The target was the bacterial RNA-binding protein KhpA: MQRRDGQRPPQRPPRRERPPIDPDLAMNRLATLVRYIAGQLVDDPDAIQVRARRRGRAVILRLSVPHDQLGKVIGREGKIARAIRTMLGIAAVRQGVHASLTIDDQIDAQPTATS

The starting binder was an antibody Fv: VH: QVQLVQSGAEVKKPGASVKVSCKASGYTFTDHGISWVRQAPGQGLEWMGVIAVFVEYDYAQKLQGRVTMTTDTSTSTAYMELRSLRSDDTAVYYCARTEKGGFDVWGQGTTVTVSS VL: DIQMTQSPSSLSASVGDRVTITCRASEDIYDDVSWYQQKPGKAPKLLIYAADYLATGVPSRFSGSGSGTDFTLTISSLQPEDFATYYCQQYFSLSTFGQGTKLEIK

Predicted starting complex, target first:
């Protein structure tokens, strides 16, 4: 087996045929999706808050709405929240990540420190 | 074409606050987070935190309670405010865009000097 | 909190040398490592992302490798313009930089 005169050794090809996923872009897109959906459900879209954090390919989203709007996002027997989580799950798969969503009324709570 | 332009140098006394701006152009501002990274004279890079439009992330643990990061979508500008300044906050402060798992575009840096 | 331990802290080498700089993460971070070059008075420049992908416009003498906890930046044939400080960065959870490696050209 031979390399030839004056030639460089063959470069190892990249393991991936296309660029890897961008997990921070994925996280931002999913947060934007949740903000959009929640904004269509509540009276004042500017009063909602979406927080995101990530650990590897696990995206953790937190949607906070005013207390008097929480029922509009949760829905009867949690049916609306379940539908939001289903749409989020589909979008997350397309982005190459896993996502979870917490919905509460804790507007302006400080983010927790990461562990 | 993608560009981050930061506000000018600041000289502050201990106990004061500083707010550095970072104006973005050449891309869809809402698609990316902005991280803030500082570097004390002769020292390494220190990540401070990240903010995205409509989405808030976390700050570095050592800065919790002293830092606030915000955005203004109408001007495509990110802000970092550091309060209760100490002499060891003297540093160059950078903003950087996240892309493909890295900070692909950096601002030019803003020197903040904290001296009595 | 994920620590990135970079080694060596400084290095002297000659033009044409192969240079290797390492980073160790305090926990498994998959391939979520980027590498930066910083010259005095300038902002850092992205070299490598996702452990082994070359950023746009970066010369092919730069390469990255590793996964999990151990990562390496290699410069295959050192050039005079490669005098700089090099940093690794994890982006698995938030972000943390290594302490830097100062590369001096003899």
């Amino acid at each position: 087996m031979q390399r030839r005169d004056g030639q460089r050794p063959p470069q190892r090809p990249p393991r991936r045929e296309r660029p890897p996923i961008d997990p921070d872009l994925a996280m931002n897109r999913l947060a934007t999706l949740v903000r959009y959906i929640a904004g269509q459900l509540v009276d004042d879209p500017d009063a909602i808050q979406v927080r995101a954090r990530r650990r590897g390919r696990a995206v953790i989203l937190r949607l906070s709405v005013p207390h008097d709007q929480l029922g509009k996002v949760i829905g009867r027997e949690g049916k609306i929240a379940r539908a939001i989580r289903t749409m989020l799950g589909i979008a997350a798969v397309r982005q190459g990540v896993h996502a979870s969503l917490t919905i509460d009324d804790q507007i302006d709570a400080q983010p927790t420190a990461t562990s | 074409q993608v560009q981050l332009v930061q506000s000018g140098a600041e000289v502050k006394k201990p106990g004061a606050s500083v707010k550095v701006s970072c104006k973005a152009s050449g891309y869809t501002f809402t698609d990316h987070g902005i991280s803030w990274v500082r570097q004390a004279p002769g020292q390494g890079l220190e990540w401070m935190g990240v903010i995205a439009v409509f989405v808030e992330y976390d700050y570095a643990q050592k800065l919790q309670g002293r830092v606030t990061m915000t955005t203004d979508t109408s001007t495509s500008t990110a802000y970092m405010e550091l309060r209760s300044l100490r002499s060891d906050d003297t540093a160059v402060y950078y903003c950087a865009r996240t892309e493909k798992g890295g900070f692909d575009v950096w601002g030019q840096g803003t020197t903040v000097t904290v001296s009595s | 909190d994920i620590q990135m331990t970079q080694s060596p802290s400084s290095l002297s080498a000659s033009v044409g040398d192969r240079v290797t700089i390492t980073c160790r993460a305090s926990e498994d971070i998959y391939d979520d490592v980027s590498w930066y070059q910083q010259k005095p008075g300038k902002a850092p420049k992205l070299l490598i992302y996702a452990a082994d992908y070359l950023a746009t416009g970066v010369p092919s003498r730069f390469s990255g490798s590793g996964s999990g906890t151990d990562f390496t930046l290699t410069i295959s044939s050192l050039q005079p313009e490669d005098f700089a400080t090099y940093y690794c960065q994890q982006y698995f959870s938030l972000s943390t930089f290594g302490q830097g490696t100062k590369l001096e050209i003899k």

At the starting site, the heavy chain met a target helix at Met27, Ala31 and Arg35, and a strand at Ala52. The light chain covered Pro20 and the basic stretch from Arg54 to Arg57. Antibody residues carry the prefix H: (heavy) or L: (light), target residues have none, and numbering is sequential along each chain. All structures and binding changes were computed by a predictive model, not measured. Each variant was compared with its parent, the best design up to that point.

## Variant 1

Changing H:phenylalanine 54 to glycine and L:alanine 50 to isoleucine weakened predicted binding. H:Gly54 kept the backbone hydrogen bond to Arg35 but had no ring to rest against it. L:Ile50 still touched Pro20, while the antibody shifted, L:Tyr49 left Pro20, and L:Tyr30 and L:Asp32 left Arg57. Either change could have been responsible, and neither was kept.

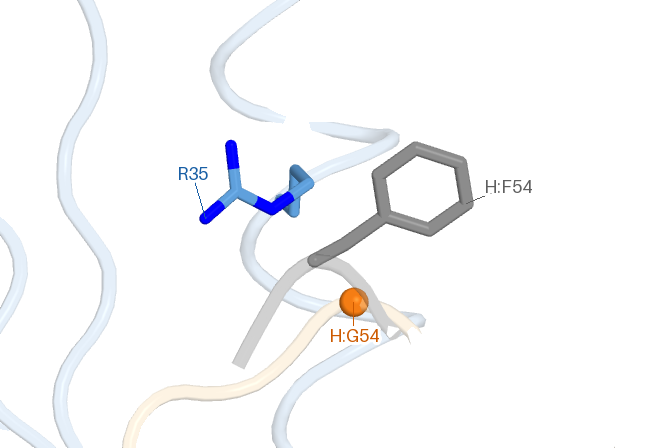
H:Phe54 to glycine beside Arg35, with the old side chain in gray, the new residue in orange and the target in blue. Throughout, dashed lines are the polar contacts of just the one model drawn; the description keeps to bonds found in a majority of the models.

## Variant 2

With L:tyrosine 53 changed to phenylalanine, predicted affinity stayed about the same. The ring remained on Pro20 and exchanged Arg16 for Arg15 and Pro19, suggesting that the hydroxyl was dispensable. The parent was retained.

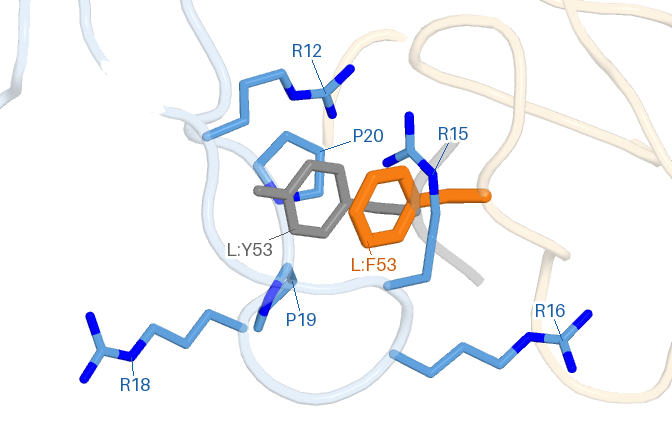
L:Tyr53 to phenylalanine, with Arg15, Arg16, Pro19 and Pro20.

## Variant 3

H:glycine 33 was changed to leucine and L:tyrosine 30 to serine, and the modelled interaction got stronger. Where glycine had made no stable contact, H:Leu33 lay against Asp24, Leu25 and Asn28 on the helix. L:Ser30 gave up the tyrosine's contact with Arg57. As the antibody shifted, H:Glu56 gained hydrogen bonds to Gln49 and the Val50 backbone. Filling space beside the helix plausibly helped, although the changes were not tested separately. This variant became the parent.

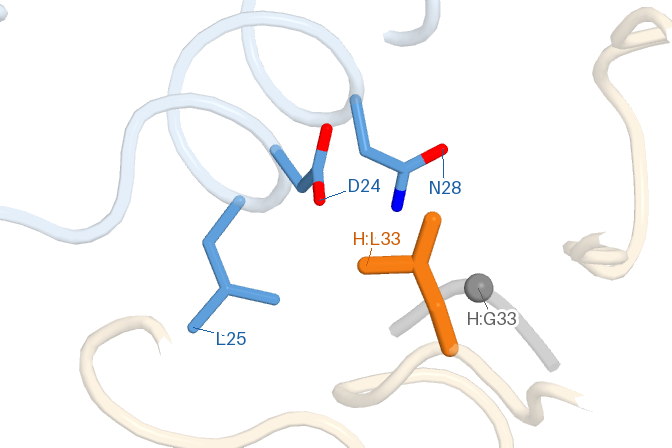
H:Gly33 to leucine, with Asp24, Leu25 and Asn28.

## Variant 4

Changing H:glutamate 56 to isoleucine, L:tyrosine 91 to serine and L:phenylalanine 92 to aspartate lowered predicted affinity. H:Ile56 preserved the backbone pairing with Val50 and Ala52, replacing a hydrogen bond to Gln49 and a salt bridge to Arg51 with packing against those residues and Pro111. The light chain lost its aromatic contacts with Pro23, Arg55 and Gly56, a likely but unproven cause of the decline. The changes were dropped.

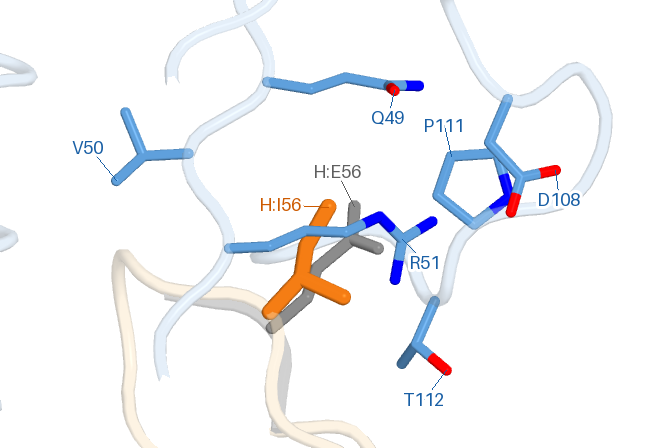
H:Glu56 to isoleucine, with Gln49, Val50, Arg51 and Pro111.

## Variant 5

This variant changed H:leucine 33 to asparagine, H:phenylalanine 54 to tyrosine and H:tyrosine 57 to tryptophan, leaving predicted binding similar. H:Asn33 and H:Tyr54 only grazed the helix, and H:Trp57 touched Asp24 and Met27 without the former hydrogen bond to Asn28. New light-chain contacts with Arg16 may have offset these losses. The parent stayed.

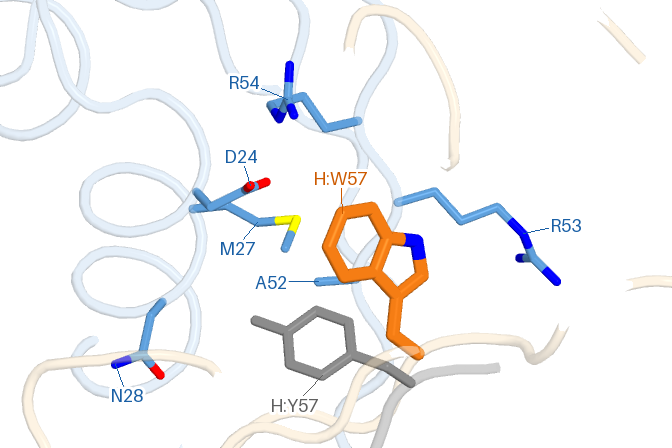
H:Tyr57 to tryptophan, with Asp24, Met27, Asn28 and Ala52.

## Variant 6

When H:leucine 33 and H:glutamate 56 both went to tyrosine, and H:lysine 100 to asparagine, the modelled interaction got weaker. H:Tyr33 still reached the helix, and H:Asn100 made a backbone hydrogen bond to Asp22. H:Tyr56, however, lay against Met27 and Ala52, losing the glutamate's polar contacts and its backbone pairing with Val50 and Ala52. That separation from the strand may explain the result. The variant was discarded.

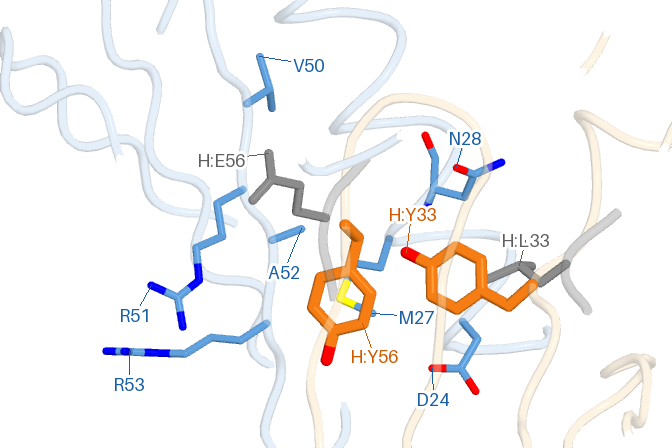
H:Glu56 and H:Leu33 to tyrosine, with Asp24, Met27, Asn28 and Val50 to Arg53.

## Variant 7

Changing H:aspartate 58 to proline raised predicted affinity. Neither residue held a stable contact with the target, so the effect was presumably indirect: proline restricts the backbone and may have shaped the loop. The antibody moved, bringing H:Lys100 onto Pro20 and L:Asp31 into a salt bridge with Arg15, while H:Glu56 let go of Gln49 and Val50. The contacts alone did not explain the gain. This became the new parent.

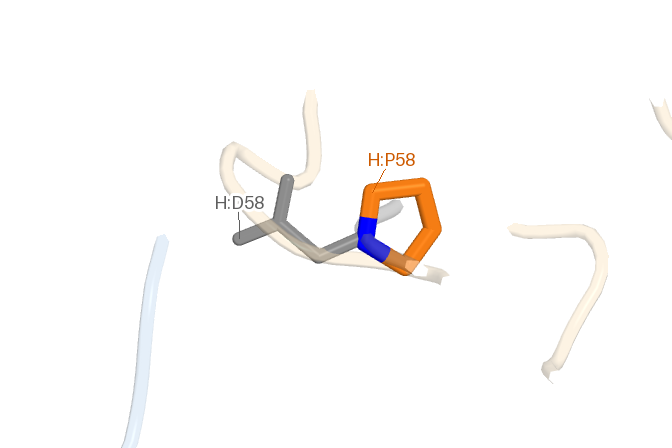
H:Asp58 to proline, with the earlier binder superimposed on the new pose and no target residue close enough to draw.

## Variant 8

Together, L:tyrosine 53 to phenylalanine and L:phenylalanine 92 to methionine made little difference to predicted binding. L:Phe53 stayed on Pro20, and L:Met92 reproduced the ring's packing and the backbone hydrogen bonds along Arg54 to Gly56. Position 92 apparently did not require an aromatic side chain. Neither change was adopted.

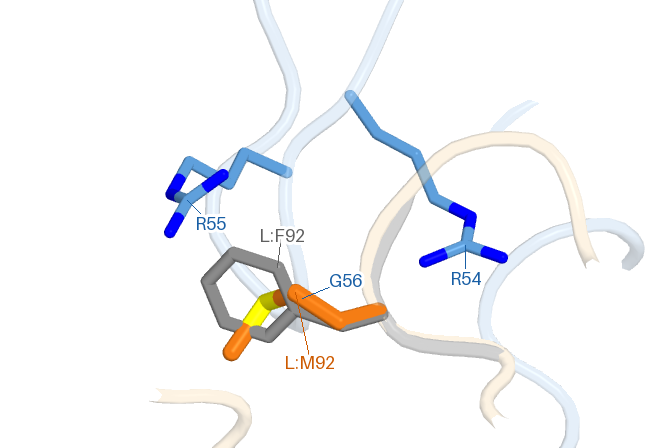
L:Phe92 to methionine, with Arg54, Arg55 and Gly56.

## Variant 9

Changing L:phenylalanine 92 to tyrosine left predicted affinity essentially level. The contacts with Arg54, Arg55 and Gly56 persisted, and neighbouring L:Ser93 settled against Arg55, but the added hydroxyl found no partner on the target. The parent was kept.

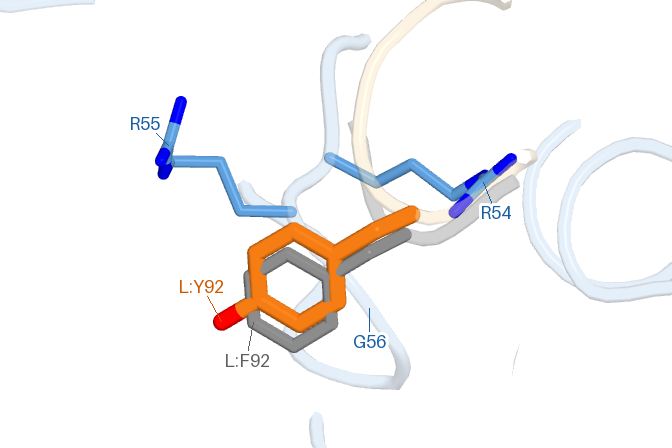
L:Phe92 to tyrosine, with Arg54, Arg55 and Gly56.

## Variant 10

With H:glutamate 56 changed to glutamine, the modelled interaction held steady. The neutral amide still lay against Arg51, and backbone pairing extended from Ala52 to Val50, while contacts with Pro20 and Arg15 were lost elsewhere. A negative charge therefore seemed unnecessary here. The change was not carried forward.

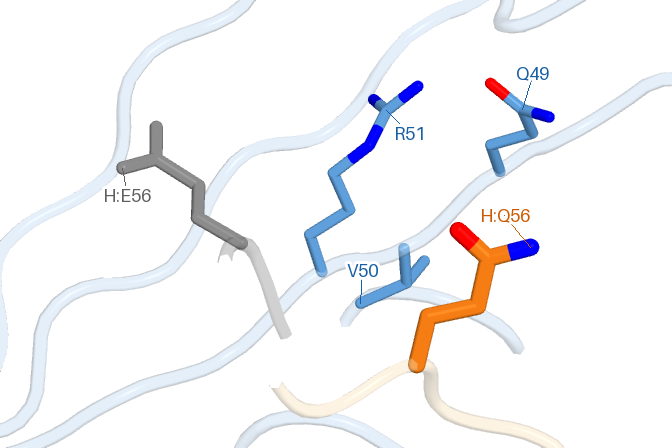
H:Glu56 to glutamine, with Gln49, Val50 and Arg51 and the earlier binder superimposed on the new pose.

## Variant 11

L:leucine 94 was changed to aspartate, and predicted binding was about as before. The leucine had only brushed Arg54, and the aspartate made no lasting contact. Placing an acid near this basic stretch was evidently not enough to form a salt bridge. The parent remained.

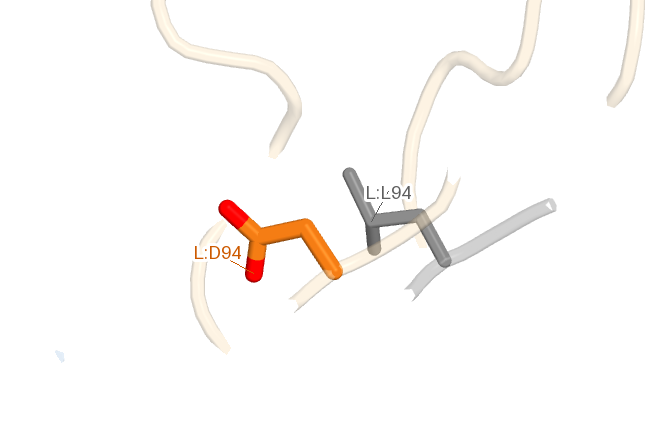
L:Leu94 to aspartate, with no target residue close enough to draw.

## Variant 12

Changing H:glycine 101 to serine, L:aspartate 31 to threonine and L:tyrosine 91 to leucine gave weaker predicted binding. H:Ser101 lacked the backbone hydrogen bond to Ile21, L:Thr31 lacked the salt bridge to Arg15, and L:Leu91 kept its backbone bond to Arg54 but no longer reached Pro23. L:Tyr49 and H:Lys100 also came away from Pro20. A looser hold on Pro20 to Pro23 probably mattered, though no single change could be blamed. The variant was set aside.

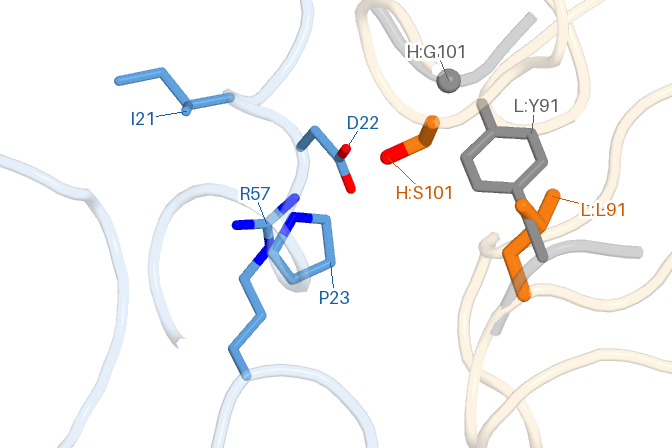
L:Tyr91 to leucine and H:Gly101 to serine, with Ile21, Asp22, Pro23 and Arg57.

## Variant 13

After H:alanine 52 was changed to asparagine, L:phenylalanine 92 to tyrosine and L:serine 93 to glutamine, predicted affinity was little altered. L:Tyr92 preserved the existing contacts, while H:Asn52 and L:Gln93 turned glancing contacts into hydrogen bonds with Asn28 and Arg55, respectively. Such bonds may add little when they merely replace bonds to water. None of the changes was kept.

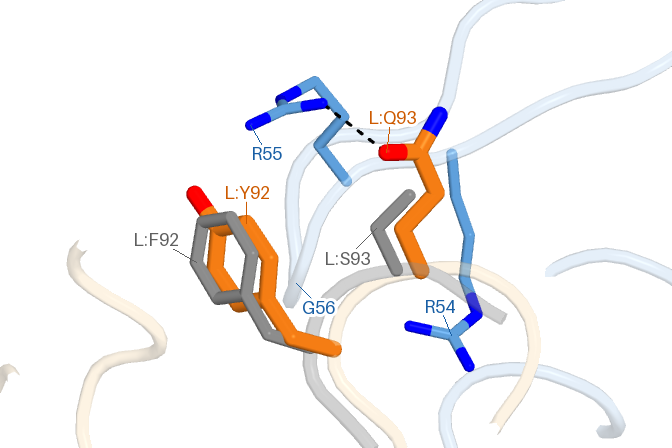
L:Phe92 to tyrosine and L:Ser93 to glutamine, with Arg54, Arg55 and Gly56.

## Variant 14

Changing H:threonine 30 to isoleucine and L:alanine 50 to glutamate weakened the modelled interaction. H:Ile30 scarcely reached Leu25 and Arg29. L:Glu50 left Pro20 for a salt bridge with Arg57, and in the shifted complex L:Tyr49 and L:Tyr53 lost Pro20 while L:Tyr91 lost Pro23. The charge pair seemed a poor exchange for this nonpolar packing. The parent was retained.

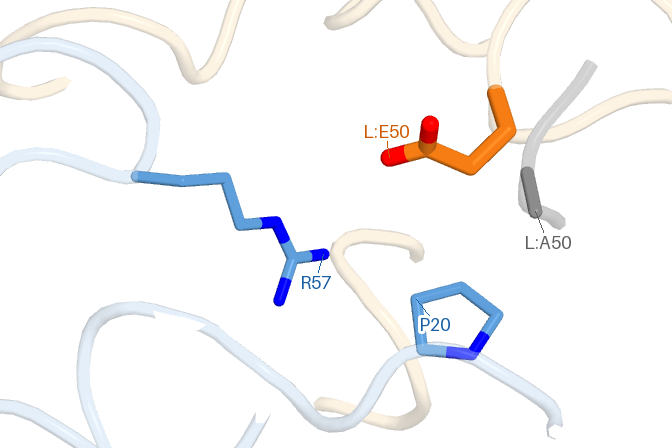
L:Ala50 to glutamate, with Pro20 and Arg57.

## Variant 15

With L:aspartate 31 changed to serine, predicted binding remained comparable. The salt bridge to Arg15 disappeared, suggesting that it was not essential. Some packing on Pro20 and Asp24 went too, perhaps balanced by new heavy-chain contacts with Arg35, Gln49 and Val50. The serine was not adopted.

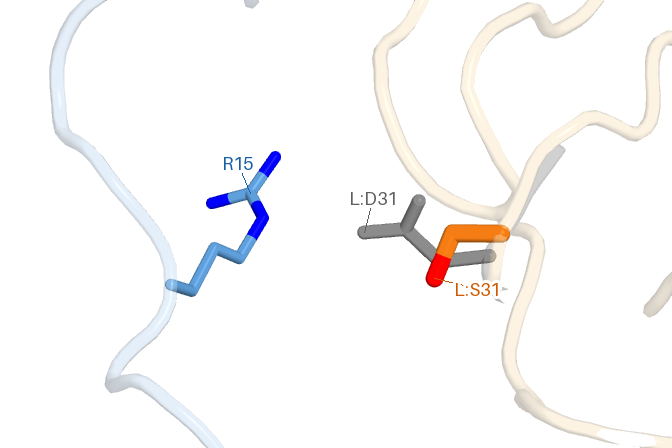
L:Asp31 to serine, with Arg15.

## Variant 16

Changing H:alanine 52 to threonine had no clear effect on predicted affinity. Like alanine, threonine only skimmed Asn28, and its added contact with Ala113 was equally faint. The parent stayed in place.

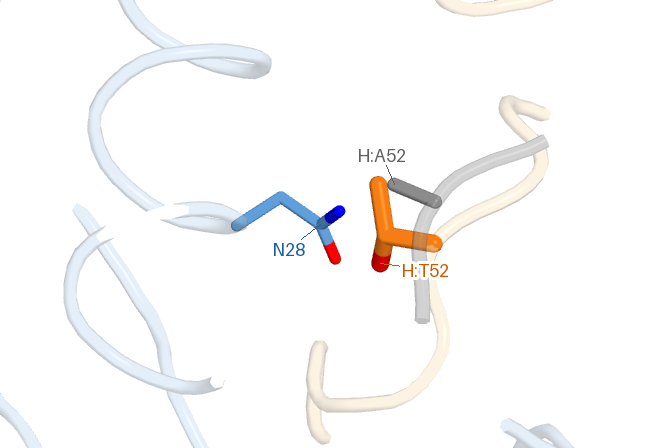
H:Ala52 to threonine, with Asn28.

## Variant 17

H:phenylalanine 54 was changed to glycine, H:glutamate 56 to isoleucine and L:aspartate 32 to tyrosine, and predicted binding was stronger. H:Gly54 gave up the phenylalanine's contacts with helix and strand and made a backbone hydrogen bond to Arg35. H:Ile56 nestled against Gln49, Arg51 and Pro111, pairing its backbone with Val50 and Ala52. L:Tyr32 covered Pro23 and Gly56, where aspartate had only grazed Gly56. H:Tyr57 also regained Met27 and Asn28 as the antibody shifted.

Both heavy-chain changes had appeared in variants with lower predicted affinity, but with other partners and other parents. Their value may have depended on that context, or the new tyrosine may have supplied the gain. All three changes were kept.

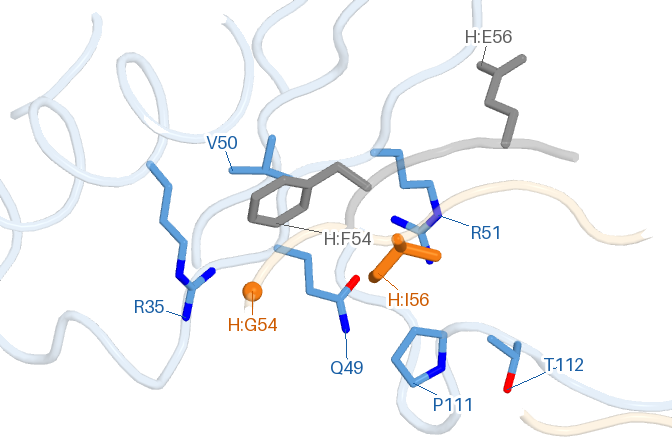
H:Glu56 to isoleucine and H:Phe54 to glycine, with Arg35, Gln49, Val50, Arg51 and Pro111 and the earlier binder superimposed on the new pose.

## The resulting design

Variant 17 was the best design overall: VH: QVQLVQSGAEVKKPGASVKVSCKASGYTFTDHLISWVRQAPGQGLEWMGVIAVGVIYPYAQKLQGRVTMTTDTSTSTAYMELRSLRSDDTAVYYCARTEKGGFDVWGQGTTVTVSS VL: DIQMTQSPSSLSASVGDRVTITCRASEDISDYVSWYQQKPGKAPKLLIYAADYLATGVPSRFSGSGSGTDFTLTISSLQPEDFATYYCQQYFSLSTFGQGTKLEIK

It differed from the start at H:Leu33, H:Gly54, H:Ile56, H:Pro58, L:Ser30 and L:Tyr32, and its predicted binding was far stronger.

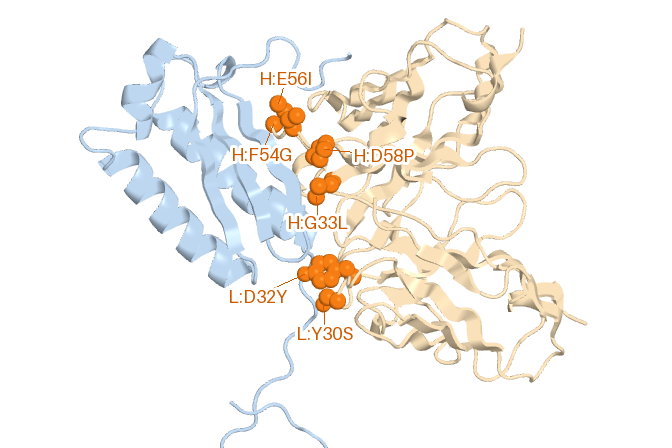
The final complex, with the target in pale blue, the binder in pale orange and the side chains that differ from the start as orange spheres.

On the heavy chain, the predictions favored a binder that engaged the helix and strand together. The helix took a nonpolar side chain at H:Leu33 and a hydrogen-bonding aromatic at H:Tyr57. At H:Ile56, backbone pairing with the strand appeared to matter more than charge. Proline at H:58 was the only change that raised predicted affinity when tested alone, and H:54 needed no ring in the final combination.

On the light chain, the predictions favored covering the target's prolines, with L:Tyr49, L:Tyr53 and the small L:Ala50 on Pro20, and L:Tyr32 and L:Tyr91 on Pro23. Position L:92 accepted phenylalanine, tyrosine or methionine, each bulky enough to lie against Arg55 and Gly56 while preserving the backbone hydrogen bonds.

The changes to avoid, all inferred from combined variants, were removing the ring at L:91, placing aspartate at L:92, enlarging L:50, and breaking the strand pairing at H:56. Although this target was rich in arginine, the predictions rewarded close packing and backbone pairing more consistently than added acids or side-chain hydrogen bonds.